Our target is a Pseudomonas protein annotated as containing a resolvase/invertase-type recombinase catalytic domain. The site has two parts: the end of a helix with the loop that follows it, and a later stretch of the chain that runs through strand and loop into another helix.

The target sequence: MTIFAYVRATATHPSGDAQRNEIAAAHRVERWFKDVELGESTSILELPGFSELFKLARKGDTVIVYANECLGSSVRAFLQALEALQKRGVQVMSVQGGDLSAFGRQVFRTLNSIARLRDTVRGAR

The starting binder, a 119-residue nanobody: QVQLVESGGGLVQAGGTLKLSCAASGSISSLNAMAWYRQAPGKQRELVASIYKDGDTYYADSVKGRFTISKDNAENTLYLRMNSLKPEDTAVYYCKAFRLVGGRLLQYWGQGTQVTVSS

Folding the sequences together gives this model.
Amino acid sequence: MTIFAYVRATATHPSGDAQRNEIAAAHRVERWFKDVELGESTSILELPGFSELFKLARKGDTVIVYANECLGSSVRAFLQALEALQKRGVQVMSVQGGDLSAFGRQVFRTLNSIARLRDTVRGAR
Amino acid sequence: QVQLVESGGGLVQAGGTLKLSCAASGSISSLNAMAWYRQAPGKQRELVASIYKDGDTYYADSVKGRFTISKDNAENTLYLRMNSLKPEDTAVYYCKAFRLVGGRLLQYWGQGTQVTVSS
Repeated sequence: MTIFAYVRATATHPSGDAQRNEIAAAHRVERWFKDVELGESTSILELPGFSELFKLARKGDTVIVYANECLGSSVRAFLQALEALQKRGVQVMSVQGGDLSAFGRQVFRTLNSIARLRDTVRGAR
Repeated sequence: QVQLVESGGGLVQAGGTLKLSCAASGSISSLNAMAWYRQAPGKQRELVASIYKDGDTYYADSVKGRFTISKDNAENTLYLRMNSLKPEDTAVYYCKAFRLVGGRLLQYWGQGTQVTVSS
């Protein structure tokens, strides 16, 4: 079991050093990864730091971020990143937001229920 | 709920040594981490050092080699031994505890203790 941290400086969040310090205060991080916000929306899976983290992370590992926005600037981008990690059995936690894997499981369960309801209404067979 | 009370601050000459204590109101052995922060006049509060549940430690670059963080689980007390003190170490020092409950990171602050290093 390895604890990773991912730092992504953005216009709305503290500098990468400040994020690192807040994560390190609370969590014993073994490996650190970092990306710089470029202003345009880019898939996190294409960013160098996250891509390297994603190649190394395995079932039972944990990824710590400062806040939800570090995984994506939109709800869709955030959920895609979270789903990719969850499929590998990687737990995701945020200093500000808590256990993001538990949150993700709850969201996906809800979306499943909505999709099932929509199939019933549309008469899908 | 964790209450934290710092003590051991005071006035010391440059090059001197001081040991800070932080007494916790409950068991510290289950805490995810405990940390010391400091805030100098006109500056933002900054991390000084952390100690984790397994006893491993983390230090800010400005204090590495001079400060030592430790804890005593039996006494529920966190310590910071500060050697080779410099005027730049003058600040209010705060104890902080991190409790991980059901995936939530609960955070508790002490009230602080003043450290003043004279030249």

Every structure and every effect on binding here was computed, and none was measured. Residues are numbered straight along each chain, without an antibody scheme. Swaps always refer to the binder, and each round began from the best design so far, the working design.

Round one tried N32Y/Y52I/Y58L. In CDR1, N32 hydrogen-bonded to the backbone of target A26. In CDR2, Y52 bonded to the backbones of target A24 and H27 and lay against both and R28, while Y58 rested on A24. Predicted binding was weaker. Y32 found a hydrogen bond to target H27, but I52 and L58 touched only R28, which lost its salt bridge to binder D54. Losing the backbone bonds probably outweighed the gains.

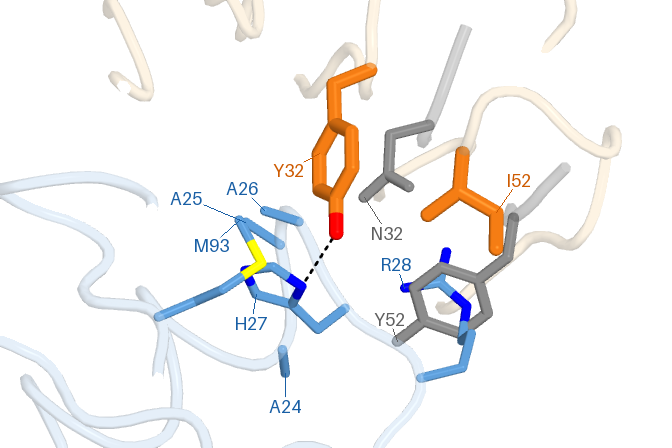
Y52I and N32Y near target A24 to R28, with old side chains gray, new ones orange and target residues blue. Each close-up shows one of several predicted models, with close polar atoms joined by dashes; the text counts only contacts that most of the models share.

Round two went back to the start for N32T/Y52Q/G103H, bringing in CDR3, where the backbone of G103 bonded to that of target D99. This variant was predicted to bind far worse. It had no reliable placement on the target, so we cannot read new contacts or separate the three swaps.

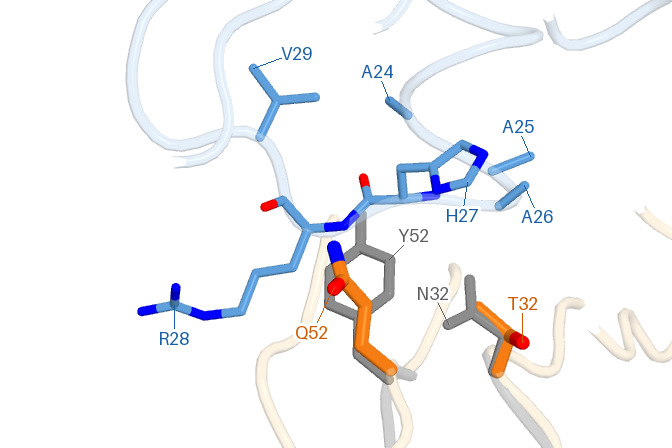
Y52Q and N32T laid onto the earlier pose, near target A24 to V29.

Next came Y52L/D56G, which changed two CDR2 residues lying against target R28, with D56 also forming a salt bridge to it. Predicted binding fell sharply, and the binder's position was uncertain. Removing both the ring and the acid may have left too little to hold that loop.

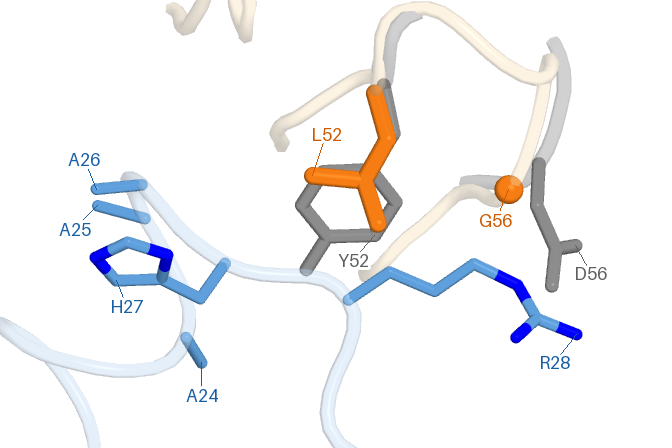
Y52L and D56G laid onto the earlier pose, beside target A24 to R28.

Round four introduced two arginines, D54R/L105R. D54 in CDR2 paired with target R28, while L105 in CDR3 only grazed A26 and H27. The result was weaker predicted binding. The nanobody sat differently, with R105 forming a salt bridge to target E37 and touching G39, and R54 just reaching H13. Repulsion from R28 and attraction to E37 could both have encouraged the move.

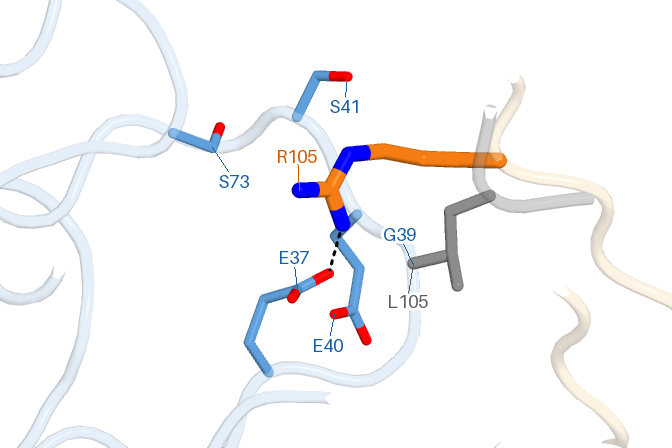
L105R near target E37 and G39, with the old binder laid onto the new pose.

Round five made one swap, R99E, at a CDR3 position with no lasting contact to the target. Predicted binding was stronger, and this became the working design. E99 made no lasting contact either, so the contacts do not explain the gain. The charge reversal might have acted through long-range electrostatics or the shape of the loop.

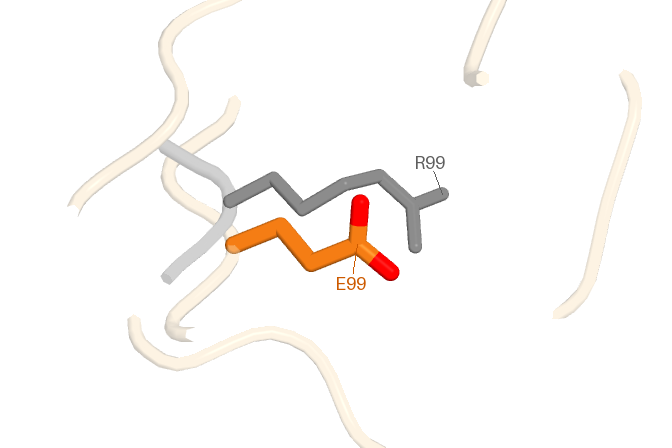
R99E, with no target residue close enough to be drawn.

With E99 in place, round six tried F98I/Q107H in CDR3. F98 covered target A25 and A26, and Q107 brushed V95. The pair was predicted to bind far worse. Yet I98 still touched both alanines, H107 bonded to the backbone of target V95, and binder K96 gained a salt bridge to target E22. These contacts leave the loss unexplained, though isoleucine may have covered the alanines less fully than a flat ring.

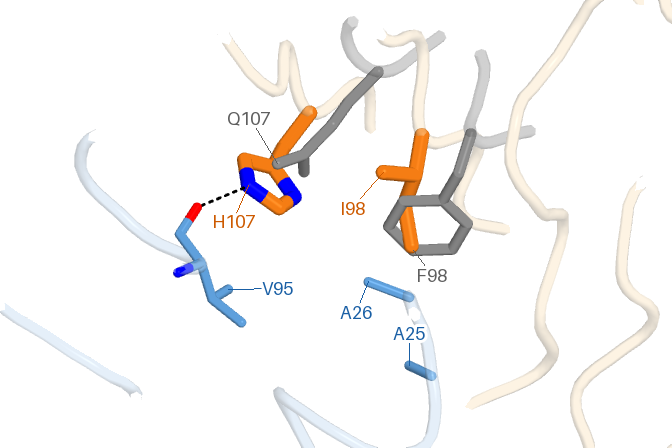
F98I and Q107H with target A25, A26 and V95.

Round seven was N32K/Y52F/F98I. N32 and Y52 held the target backbone at A26 and A24, respectively, and F98 lay over the alanine pair. Predicted binding was much weaker, with no dependable model of the complex. Phenylalanine lacks the hydroxyl that tyrosine uses for hydrogen bonding, which is one possible cost among three changes.

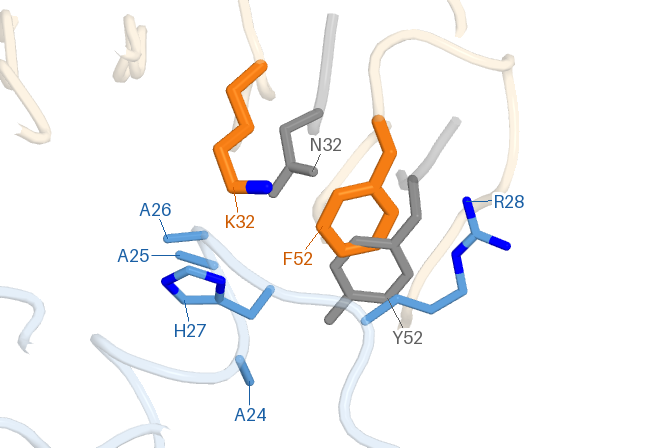
Y52F and N32K beside target A24 to R28.

Round eight stayed within CDR2, with Y52A/D56G/Y58M. Y52 and D56 both leaned on target R28, while Y58 touched A24 and, in this working design, hydrogen-bonded to N21. The outcome was a large drop in predicted binding, and no clear binding mode emerged. Taking away two rings and an acid probably stripped much of this loop's binding surface.

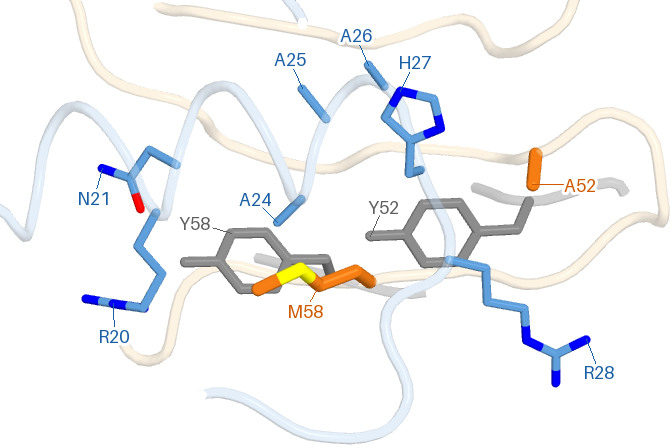
Y52A and Y58M near target N21 and A24 to R28.

In round nine, Y52F/F98W/G103E changed the tyrosine bonded to target A24, the ring over A25 and A26, and the glycine paired with D99. It was predicted to bind much worse and could not be placed with confidence. A missing hydroxyl, a bulkier ring and an acid close to target D99 were all plausible causes.

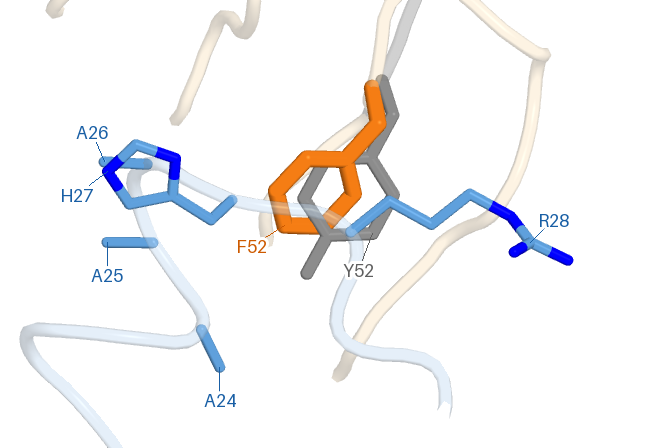
Y52F laid onto the earlier pose, with target A24 to R28.

Round ten tried S50D/Y52D. S50 in CDR2 sat against target A25 and bonded to its backbone, much as Y52 did with A24. Predicted binding weakened greatly, leaving no trustworthy contacts to inspect. The end of a helix exposes carbonyl oxygens that need hydrogen-bond donors, so replacing two hydroxyls with carboxylates probably suited it poorly.

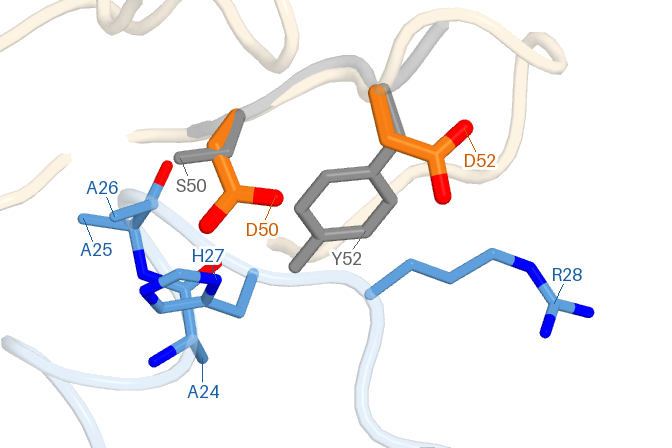
Y52D and S50D laid onto the earlier pose, by target A24 to R28.

Round eleven brought A35P/L100P/G103L. A35 in CDR1 only skimmed target A25, L100 in CDR3 touched M93, and G103 had its backbone bond to D99. This one was predicted to bind better, and all three swaps joined the working design.

P35 now pressed against target A25. L103 kept the backbone bond and added nonpolar contact with target A102 and F103, while P100 had no regular partner. Elsewhere, binder K96 paired with target E22, and binder L47 and Y52 reached A24 and A26, respectively. Extra packing on both parts of the site likely helped, although no swap was tested alone.

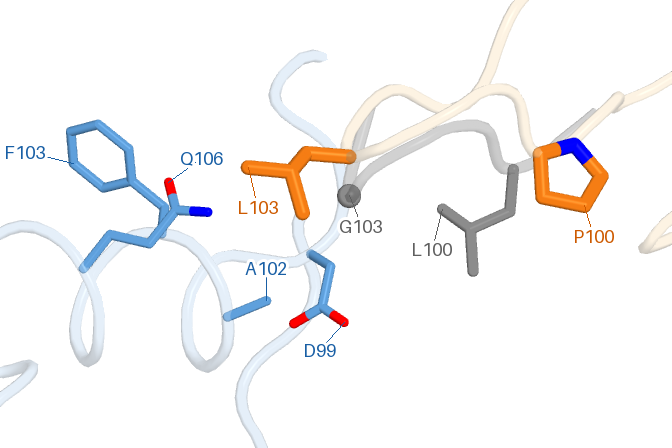
G103L and L100P near target D99, A102 and F103, with the old binder laid onto the new pose.

Round twelve tried N32L/Q107H. N32 still bonded to the backbone of target A26, and Q107 made only glancing contact with E22, V95 and Q96. Predicted binding grew stronger, and both swaps were carried forward.

L32 traded the hydrogen bond for packing against target A26 and H27. H107 lay on target V95 and bonded to its backbone, and binder F98 and L105 closed in on the same valine. Burying more nonpolar surface was a likely benefit. Since Q107H also appeared in round six, suspicion for that loss falls on F98I, though the backgrounds differed.

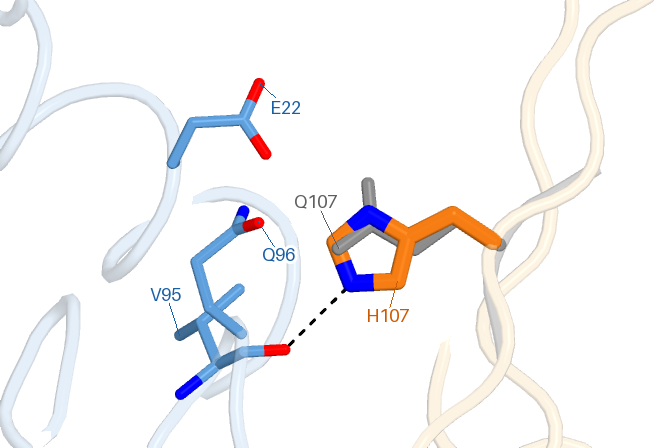
Q107H with target E22, V95 and Q96.

Round thirteen was D56N/L103S/R104P. D56 had its salt bridge to target R28, L103 lay on A102 and F103, and R104 in CDR3 brushed G97 and G98. The variant was predicted to bind worse. N56 touched R28 without the charge pair, and S103 bonded to the backbone of target D99 but gave up the leucine's packing. P104 settled on target G98, while binder L32 came away from A26 and H27. The lost nonpolar contact seems a reasonable explanation.

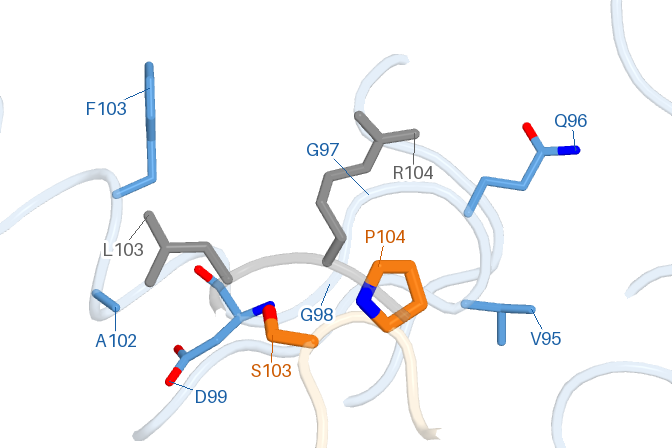
L103S and R104P near target G98, D99, A102 and F103.

Round fourteen tried L32F/Y52Q/L103P. L32 lay on target A26 and H27, Y52 bonded to the backbones of A24 and H27, and L103 covered A102 and F103. Predicted binding was far weaker. F32 kept the same partners, but Q52 managed only a bond to the backbone of target A26, and P103 retained only the bond to D99. The packing lost at binder positions 52 and 103 probably mattered.

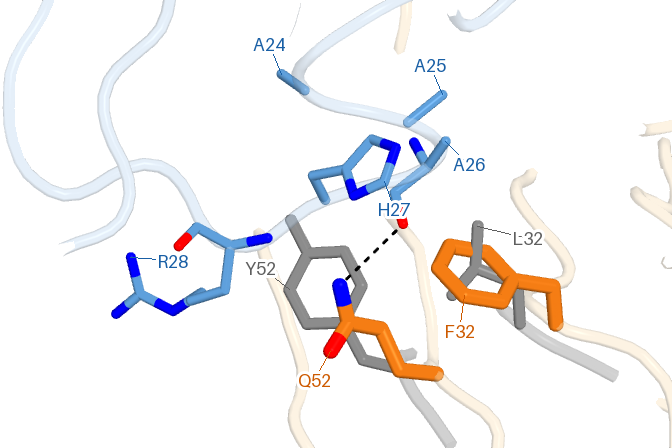
Y52Q and L32F beside target A24 to R28.

Round fifteen, P35E, changed just the proline resting on target A25. It was predicted to bind far worse, and no convincing complex formed. Here the loss belongs to one swap. Alanine and proline had both been accommodated, which suggests a tight, nonpolar space unsuited to a long, charged side chain.

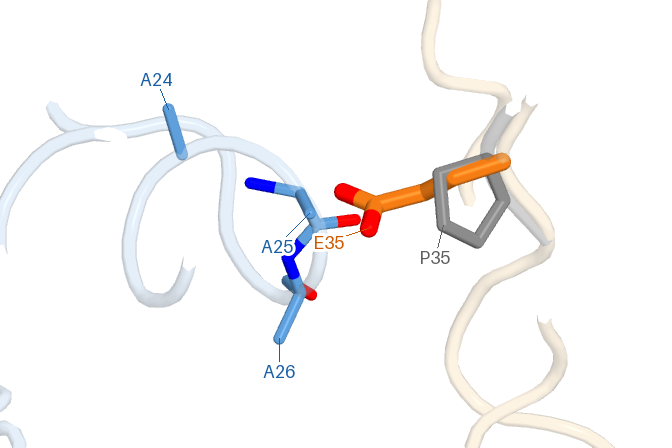
P35E laid onto the earlier pose, with target A24, A25 and A26.

In round sixteen, L32Q/F98M replaced the leucine on target A26 and H27 and the ring spanning A25, A26 and V95. Predicted binding weakened. Q32 bonded to the A26 backbone and touched H27, while M98 kept the alanines but missed V95. Binder Y37 also lost its hold on target A25. Methionine perhaps bridged the two parts of the site less well than phenylalanine.

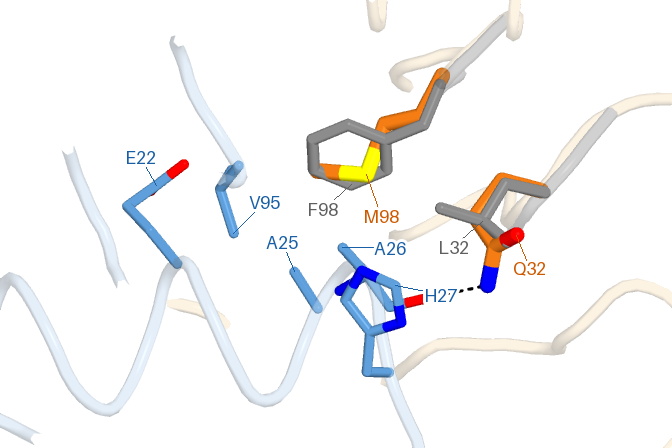
F98M and L32Q near target A25, A26, H27 and V95.

Round seventeen tried D56E/R104A, lengthening the acid paired with target R28 and trimming the arginine that grazed G97 and G98. Predicted binding was essentially unchanged, so the working design stayed. E56 touched R28 without a salt bridge, and A104 still skimmed G98. Unless the swaps offset each other, neither that bridge nor the binder's arginine seems to have contributed much.

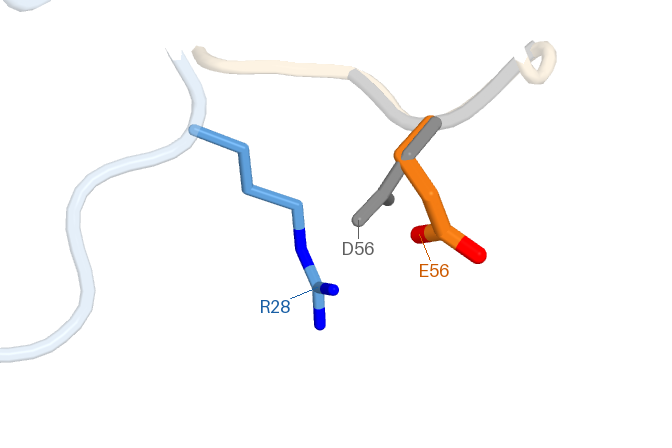
D56E beside target R28.

The best design overall was therefore the one from round twelve, carrying N32L/A35P/R99E/L100P/G103L/Q107H. It was predicted to bind far better than the start, and its interface was modelled with confidence.

Its sequence: QVQLVESGGGLVQAGGTLKLSCAASGSISSLLAMPWYRQAPGKQRELVASIYKDGDTYYADSVKGRFTISKDNAENTLYLRMNSLKPEDTAVYYCKAFEPVGLRLLHYWGQGTQVTVSS

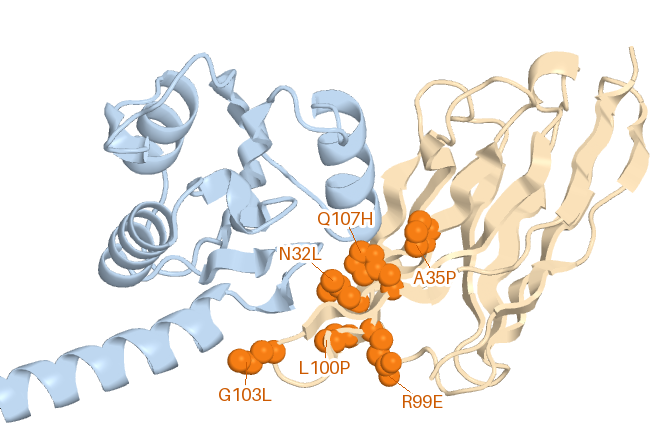
The whole final complex, with the target pale blue, the binder pale orange and side chains that differ from the start as orange spheres.

So what does this target want from a binder? Over its alanines A24 to A26, the predictions favored a close, mostly nonpolar cover: leucine at binder position 32, compact residues at 33 and 35, framework L47, and rings at 58 and 98. At the helix end they favored the hydroxyls of binder S50 and Y52 bonding to the target backbone. Every variant lacking Y52 or F98 was predicted to bind worse, though neither was ever changed alone.

On the other part of the site, the predictions favored gathering binder F98, L105 and H107 around target V95, with a leucine at 103 that kept the backbone bond to target D99 while reaching A102 and F103. Binder Y37 and K96 met target E22, and binder D56 met R28, although that salt bridge appeared dispensable. Glutamate was preferred to arginine at binder position 99, for reasons the contacts did not show.

The predictions argued against a long, charged residue at 35 and, less directly, against acids at 50 and 52, arginines at 54 and 105 together, and swaps that gave up the packing at 52, 98 or 103.